The starting design is a 91-residue minibinder set against the autoproteolytic subunit of bacterial DNA polymerase V, an error-prone translesion polymerase.

Target sequence: MDKILDLNDLVIKHPQATFFVRVSGNSMINAGIKDGDILVIDKSLEPVEGKIVIANVDGEFVLKRIRKKGGKLYLYPENSDFNPIEIKEGMECEIWGVVTYVIHTIL

Starting binder sequence: EDYKQEIEIIFPLKDTKVVAIKASEADKYNFTPDNWNKDKKGNPAYDPDVEITSDGDNRSFLFAFKKAGTYYIYAFQKGAKEPAVLKIVVQ

Predicted structure:
């Protein structure tokens, strides 16, 4: 290879707006995220239609895709066994940022 | 030690400065890059219900929350004029 691959160069586009979250335990299991996974989150990216975000919704971290339907915003699962979450005024919903990578260990 | 929630947050830049406080107490603070660790009265900014453990480079931080509540995490990376602010609701 003419160039050493540095994973930081691959995943970090905006260092001041990028952070990683390591999942520990089962706190994120309902979001389809396993213990030990690393999420790459970029806060500089606008959380618009079609983006996958990590959000804290009423005390639970969720990894969902943003969908707009009928003028309303939803957090859609990537699993048909779960229901979409409508983002309503007054909800305790905090979008931490757009997820750009999930680093999952395959054993 | 019994914690209700733990989260590890890793920043790209070394020497990142972090603090966590209850959202209900946010009015006690005006964090800046030069004053990221004290309240408006000059007392240390900390929450006894949040344990923060860092690695040797201050890039990786484990936040362990002992009690339910809404918290803000503020993080100042090198050269930032404003903190990254993360809100977490612990149940």
């Amino acid at each position: 290879m003419d160039k050493i691959l540095d994973l930081n160069d691959l995943v970090i586009k905006h260092p001041q707006a990028t952070f990683f979250v390591r999942v520990s335990g089962n706190s994120m299991i309902n979001a389809g995220i396993k213990d030990g996974d690393i999420l790459v989150i970029d806060k500089s990216l606008e959380p618009v239609e079609g983006k996958i975000v990590i959000a804290n919704v009423d005390g639970e971290f969720v990894l969902k895709r943003i969908r707009k339907k009928g003028g309303k915003l939803y957090l859609y699962p990537e699993n048909s066994d779960f229901n979409p979450i409508e983002i309503k005024e007054g909800m305790e919903c905090e979008i931490w940022g757009v997820v750009t990578y999930v680093i999952h260990t395959i054993l | 030690e019994d914690y209700k929630q733990e989260i590890e947050i890793i920043f790209p830049l070394k020497d990142t400065k972090v603090v966590a406080i209850k959202a209900s107490e946010a009015d006690k603070y005006n964090f800046t890059p030069d004053n990221w660790n004290k309240d408006k009265k000059g007392n240390p900014a900390y929450d006894p219900d949040v344990e923060i453990t860092s690695d040797g480079d201050n890039r990786s931080f484990l936040f362990a929350f002992k009690k339910a509540g809404t918290y803000y995490i503020y993080a100042f990376q090198k050269g930032a004029k404003e903190p990254a602010v993360l809100k977490i609701v612990v149940q």

The binder meets the target mainly through its first and sixth strands. In the first, Glu8 and Ile10 form backbone hydrogen bonds with the target's Arg22 and Phe20, and Glu8 also makes a salt bridge to Arg22. Binder residues Ile7, Ile9, Phe11, Leu86 and Ile88 cover a hydrophobic surface made of the target's Phe19, Val21, Phe61 and Trp96. The end of the sixth strand runs toward the target loop bearing Asp58 and Gly59, while binder loops reach the short target helix at Pro15 and Gln16.

All structures and changes in binding described here come from a computational model, and none has been measured. Each design alters the current lead, the best design so far, and is compared with it.

## Design 1: position 86

Isoleucine in place of Leu86 is predicted to be deleterious. The leucine, in the binder's sixth strand, rests against the target's Phe19, Lys43 and Trp96. With isoleucine, the model finds no reliable arrangement of the complex. The two side chains are the same size, but isoleucine branches next to the backbone and may fit this surface less well. Leu86 stays.

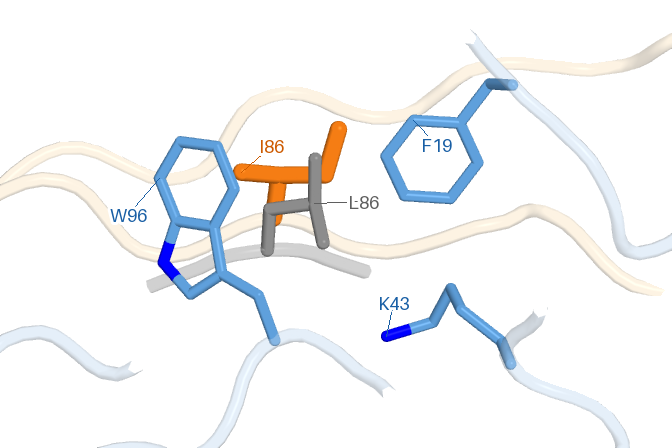
Isoleucine in place of Leu86 near the target's Phe19, Lys43 and Trp96, with the old side chain in gray, the new one in orange and target residues in blue. Here and below, any dashes link polar atoms that lie close in one sampled model; the discussion ignores those that don't recur across predictions.

## Design 2: position 7

With threonine in place of Ile7, the design comes out far behind in the prediction. Ile7 extends from the first strand to the target's Val21, Phe61 and Trp96, and without it the binder has no well-defined placement. Threonine is smaller and carries a hydroxyl, so it probably covers these nonpolar side chains poorly. The change is dropped.

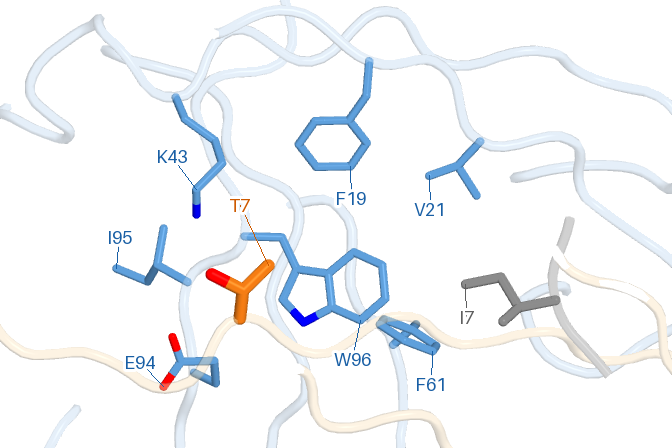
Threonine in place of Ile7, laid onto the earlier design's pose, with target residues including Val21, Phe61 and Trp96.

## Design 3: position 5

Serine in place of Gln5 is predicted to be neutral. This first-strand glutamine only grazes the target's Gly59 and Phe61, and the shorter serine makes no lasting contact. There appears to be little to lose here in this lead, which keeps its glutamine.

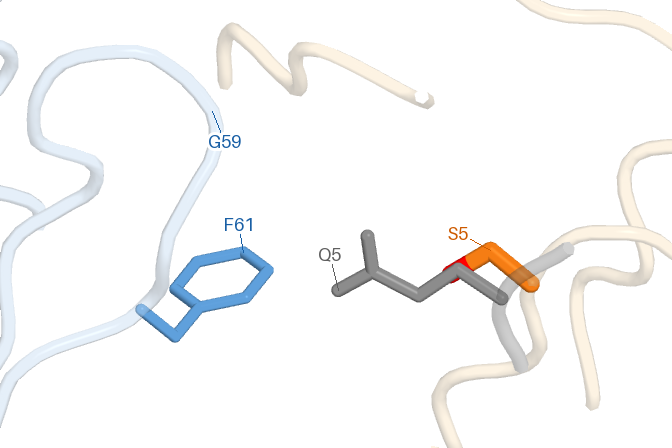
Serine in place of Gln5, beside the target's Gly59 and Phe61.

## Design 4: position 8

Arginine in place of Glu8 is expected to hurt badly. The glutamate holds the target's Arg22 through a backbone hydrogen bond, side-chain packing and a salt bridge, whereas the arginine variant yields no dependable model of the complex. Reversing the charge removes the attraction and probably sets two positive groups against each other. Glu8 is retained.

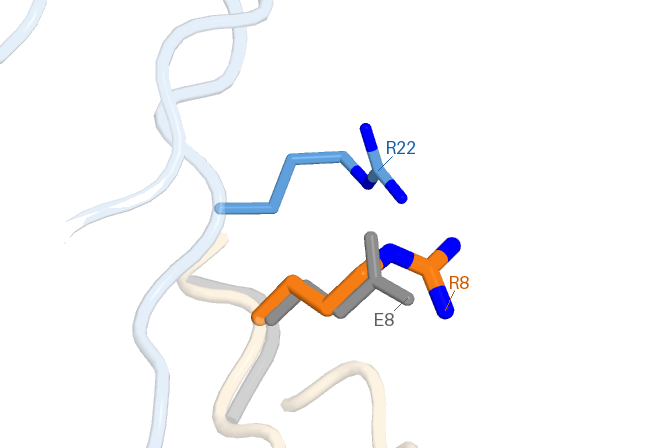
Arginine in place of Glu8, laid onto the earlier design's pose, with the target's Arg22.

## Design 5: position 8

Tyrosine in place of Glu8 also falls far behind in the prediction, again leaving the binder's placement uncertain. An aromatic ring can stack against arginine, but tyrosine is uncharged and cannot supply the salt bridge to the target's Arg22. This suggests that repulsion alone does not explain the previous result. The lead is unchanged.

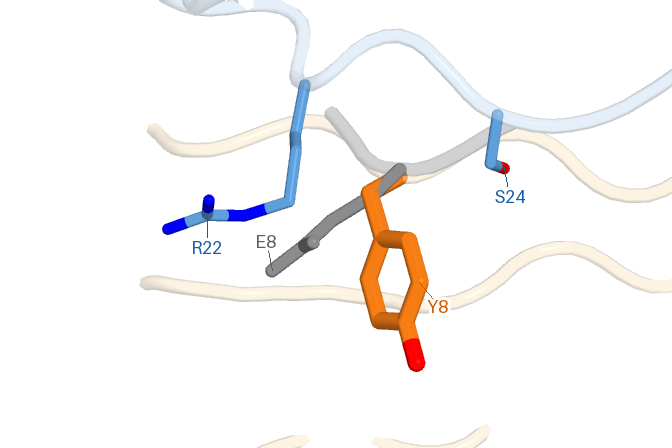
Tyrosine in place of Glu8, near the target's Arg22 and Ser24.

## Design 6: position 77

Valine in place of Gln77 makes no appreciable difference to predicted binding. From a binder loop, the glutamine hydrogen-bonds to the backbone of the target's Pro15. Valine cannot make that bond and leans against the target's Gln16 instead. Either the two contacts are of similar value or neither contributes much. The change is not kept.

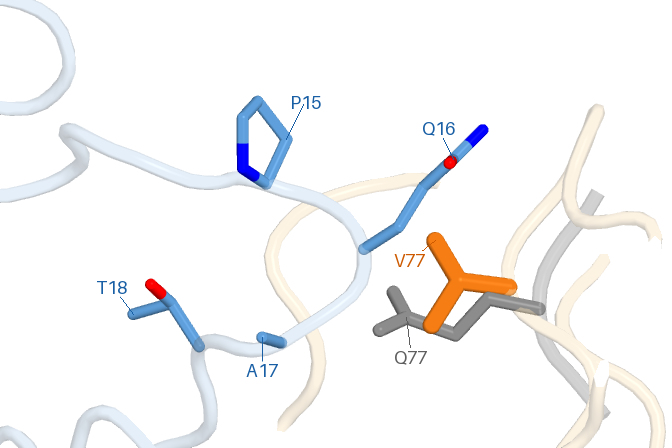
Valine in place of Gln77, alongside the target's Pro15, Gln16, Ala17 and Thr18.

## Design 7: position 9

Phenylalanine in place of Ile9 comes out behind in the prediction. The first-strand isoleucine nestles against the target's Phe19 and Trp96, and the variant has no clearly defined bound position. Although an aromatic residue might seem a natural partner for these rings, it may be too bulky so close to the paired backbones. Ile9 remains.

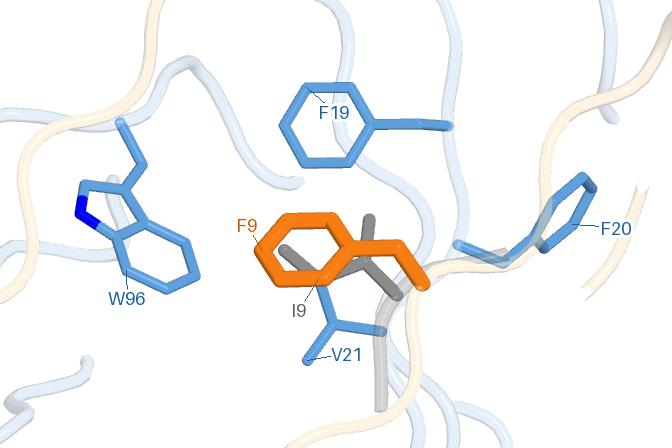
Phenylalanine in place of Ile9, with the target's Phe19, Phe20, Val21 and Trp96.

## Design 8: position 89

Leucine in place of Val89 is predicted to be beneficial. The valine, near the end of the sixth strand, touches only the target's Gly59. Leucine keeps that contact and extends to Asp58, while its backbone forms a hydrogen bond with the target's Asn56. Since any side chain leaves the same main-chain atoms available, the new bond probably reflects a shift in how the strand sits. This design becomes the current lead.

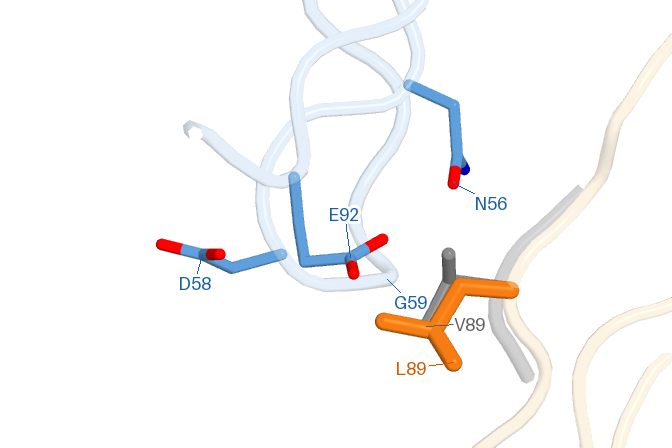
Leucine in place of Val89, among the target's Asn56, Asp58, Gly59 and Glu92.

## Design 9: position 10

Valine in place of Ile10 is predicted to be strongly deleterious. Both residues pair with the backbone of the target's Phe20 and lie against that residue, so the contacts do not explain the size of the loss. Valine is one carbon shorter and may bury less surface, but that is conjecture. The lead keeps Ile10.

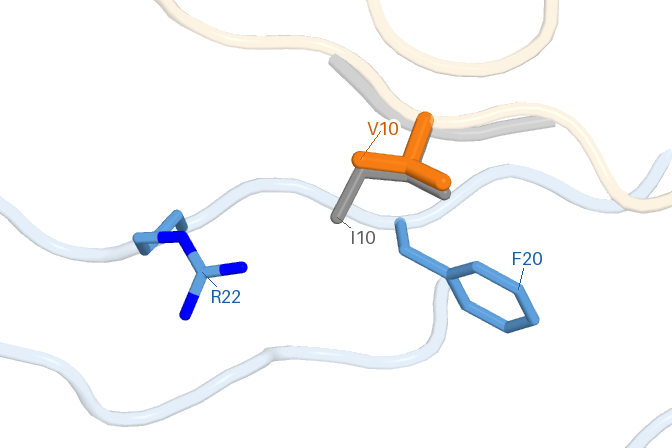
Valine in place of Ile10, next to the target's Phe20 and Arg22.

## Design 10: position 88

Threonine in place of Ile88 is expected to help. The sixth-strand isoleucine lies against the target's Phe61, whereas threonine hydrogen-bonds to Asn56 and touches Trp96. Elsewhere, the binder's Gln5 settles against Phe61, Lys87 gains a salt bridge to the target's Glu94, and Gln91 loses contact with Gly59.

Position 88 borders both aromatic and polar target residues, which may suit a side chain bearing a methyl and a hydroxyl. The neighbouring adjustments could also contribute. Thr88 joins Leu89 in the current lead.

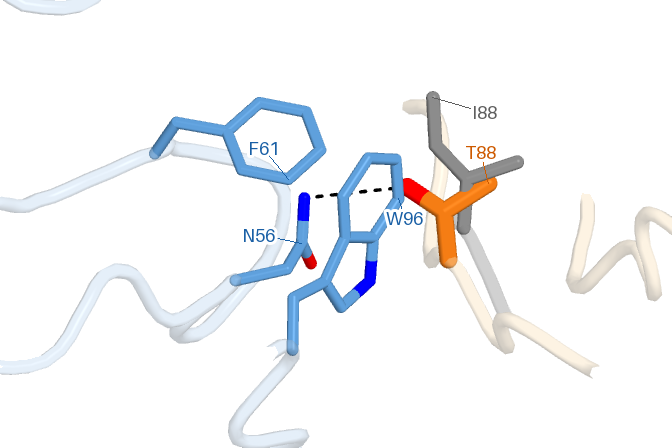
Threonine in place of Ile88, with the target's Asn56, Phe61 and Trp96.

## Design 11: position 5

Serine in place of Gln5, now made in the updated lead, comes out behind in the prediction. Here the glutamine hydrogen-bonds to the backbone of the target's Gly59 and rests on Phe61, while serine again has no stable contact. The likely reason for the contrast with design 3 is that Gln5 now has interactions to lose. A change that is neutral in one background need not be neutral in another. Gln5 stays.

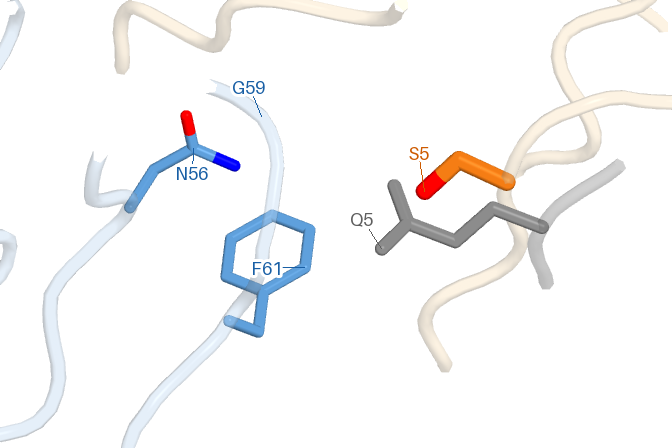
Serine in place of Gln5, near the target's Asn56, Gly59 and Phe61.

## Design 12: position 87

Arginine in place of Lys87 is expected to hurt. The lysine, in the sixth strand, lies along the target's Glu94 and forms a salt bridge with it, while its backbone hydrogen-bonds to Trp96. Arginine preserves the packing and the backbone bond but moves the salt bridge to the target's Glu92. The charge is the same, so the longer, broader side chain may simply fit less well. The change is set aside.

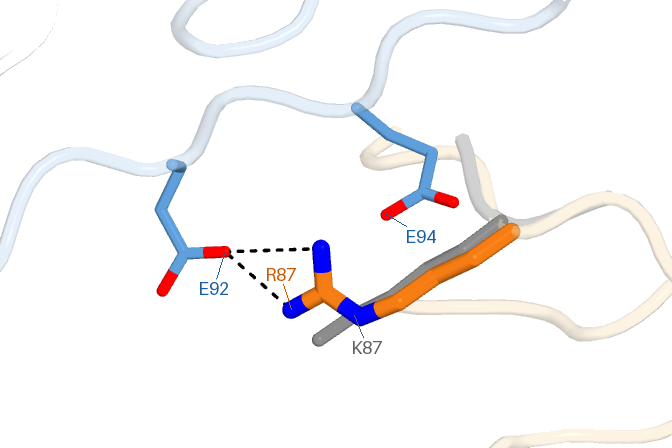
Arginine in place of Lys87, facing the target's Glu92 and Glu94.

## Design 13: position 87

Isoleucine in place of Lys87 brings a large predicted loss. It still touches the target's Glu94 and makes the backbone bond to Trp96, but it cannot form a salt bridge. The strand's other contacts also shift: Leu89 leaves the target's Asp58 and Gly59 for Glu94, and Gln91 returns to Gly59. Together with the smaller loss for arginine, this suggests that the acidic patch favors a positive charge, preferably on lysine. Lys87 is kept.

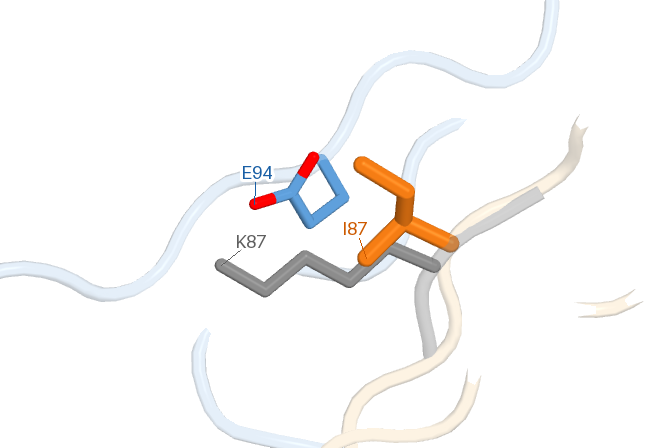
Isoleucine in place of Lys87, beside the target's Glu94.

## Design 14: position 84

With methionine in place of Ala84, the design comes out ahead in the prediction. The sixth-strand alanine makes no consistent contact, whereas methionine reaches the target's Ala17, Phe19 and Lys43. The binder's Gln91 also regains contact with Gly59. The long, flexible side chain probably fills unused space beside Leu86 and extends the hydrophobic interface. Met84 is carried forward in the current lead.

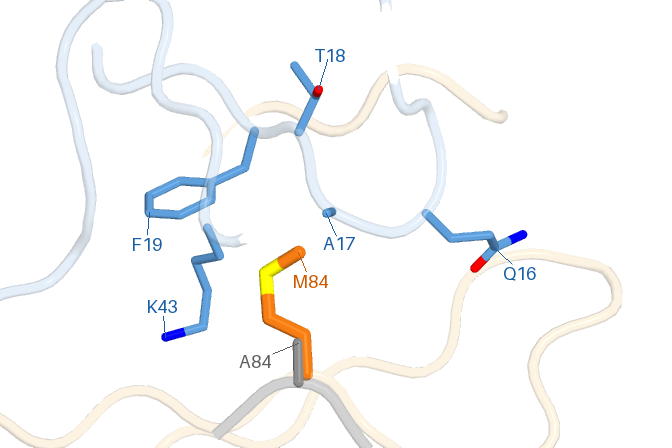
Methionine in place of Ala84, with the target's Gln16, Ala17, Thr18, Phe19 and Lys43.

## Design 15: position 86

Phenylalanine in place of Leu86 is predicted to be neutral. The ring meets the same target residues as leucine: Phe19, Lys43 and Trp96. The backbone of the binder's Val85 gains a hydrogen bond to Lys43, but Ile7 loses contact with Val21, Glu8 loses its backbone bond to Arg22, and Gln91 loses its bond to the Asp58 backbone.

These gains and losses may offset one another. Unlike the isoleucine of design 1, both leucine and phenylalanine branch farther from the backbone, a shape this site seems to prefer. The lead retains leucine.

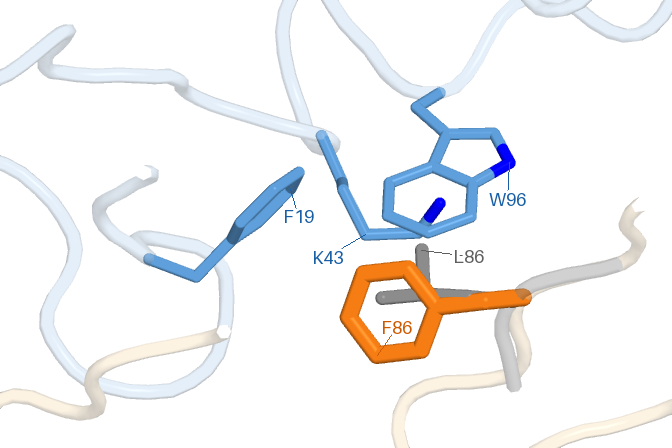
Phenylalanine in place of Leu86, against the target's Phe19, Lys43 and Trp96.

## Design 16: position 12

Arginine in place of the binder's Pro12 is predicted to be beneficial. In the loop after the first strand, the proline touches the target's Ile12, Pro15, Thr18 and Phe20, of which arginine keeps only Ile12 and Pro15. The binder's Ile10 newly reaches the target's Ile38. Meanwhile, hydrogen bonds disappear between binder and target at Gln77 and Pro15, Lys78 and Gln16, and Gln91 and Asp58.

With so much lost, the contacts do not readily account for the gain. One possibility is that removing the rigid proline lets the first strand settle more favorably. The design with Arg12 becomes the current lead.

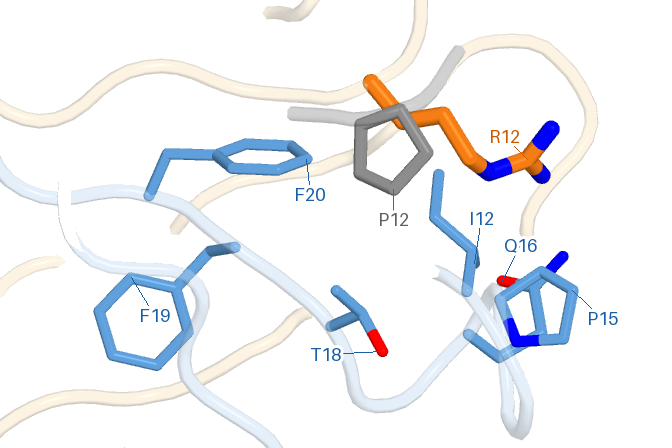
Arginine in place of the binder's Pro12, with target residues including Ile12, Pro15, Thr18 and Phe20.

## Design 17: position 88

Leucine in place of Thr88 comes out level in the prediction. It trades the hydrogen bond to the target's Asn56 for packing against Asn56, Phe61 and Trp96. The binder's Gln5 loses its bond to the Gly59 backbone, and Gln91 comes away from Asp58. A polar group is therefore apparently not essential at position 88. Threonine and leucine both engage Asn56, which the original isoleucine does not, and that may matter more. Thr88 stays.

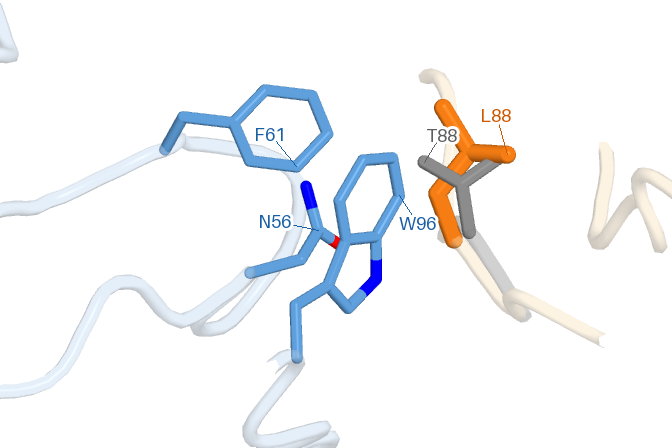
Leucine in place of Thr88, among the target's Asn56, Phe61 and Trp96.

## Design 18: position 11

Leucine in place of Phe11 is expected to hurt severely. The phenylalanine, just beyond the first strand, rests on the target's Phe19, while leucine merely brushes Phe19 and Phe20. The binder's Ile9 also loses contact with Phe19, and Gln91 with Asp58.

Other contacts appear without making up the predicted loss: Arg12 bonds to the backbone of the target's Pro15, Lys87 forms a salt bridge to Glu94 that the lead by now lacks, and Thr88 touches Trp96. The aromatic ring probably holds together the packing around Phe19. Phe11 is retained.

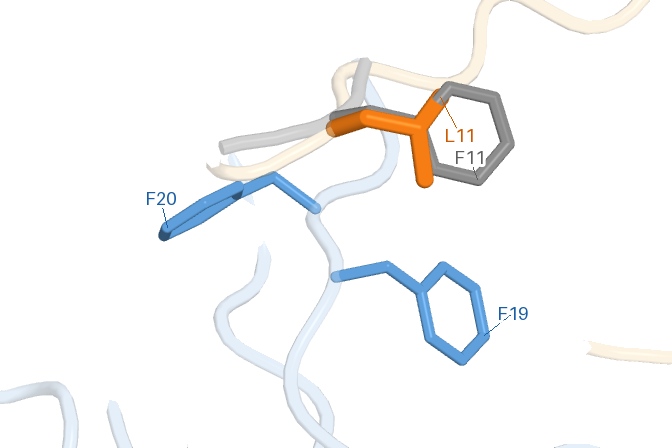
Leucine in place of Phe11, near the target's Phe19 and Phe20.

## Design 19: position 8

Methionine in place of Glu8 is predicted to be strongly deleterious. The backbone bond to the target's Arg22 survives, but the salt bridge and side-chain packing do not. The binder's Ile10 also loses contact with Ile38, and Gln91 with Asp58. Positive, aromatic and flexible nonpolar replacements all fare much worse here in the prediction, which points to the negative charge as the important feature. The change is not adopted.

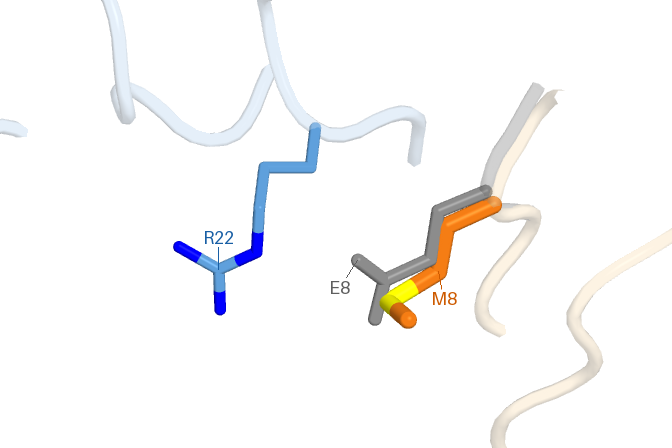
Methionine in place of Glu8, beside the target's Arg22.

## The final design and the target's preferences

The best design overall is design 16, which has leucine in place of Val89, threonine in place of Ile88, methionine in place of Ala84 and arginine in place of Pro12. It comes out far ahead of the starting design in the prediction, and its interface is modelled with confidence.

Final binder sequence: EDYKQEIEIIFRLKDTKVVAIKASEADKYNFTPDNWNKDKKGNPAYDPDVEITSDGDNRSFLFAFKKAGTYYIYAFQKGAKEPMVLKTLVQ

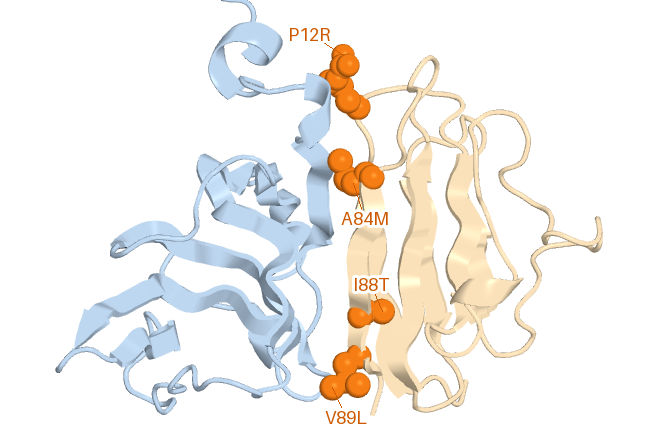
The final complex, with the target in pale blue, the binder in pale orange and the side chains that differ from the start as orange spheres.

The predictions favor a binder whose first strand pairs with the target's Phe20 and Arg22 and closely covers the hydrophobic surface of Phe19, Val21, Phe61 and Trp96. That means isoleucine at binder positions 7, 9 and 10, an aromatic ring at 11, and glutamate at 8 to meet Arg22. Along the sixth strand, they favor methionine at 84 to reach Phe19, leucine or phenylalanine at 86, and lysine at 87 beside the target's glutamates. Threonine or leucine at 88 and leucine at 89 engage the region around Asn56. At the edges, glutamine is preferred at 5 once it reaches Gly59 and Phe61, and arginine outperforms proline at 12 for uncertain reasons.

The changes to avoid, according to the predictions, are removing the charge at 8 or 87, shrinking the hydrophobic side chains at 7, 10 or 11, and putting a bulky ring at 9. Even isoleucine for leucine at 86, or arginine for lysine at 87, is expected to weaken binding, so shape appears to count as well as chemical class.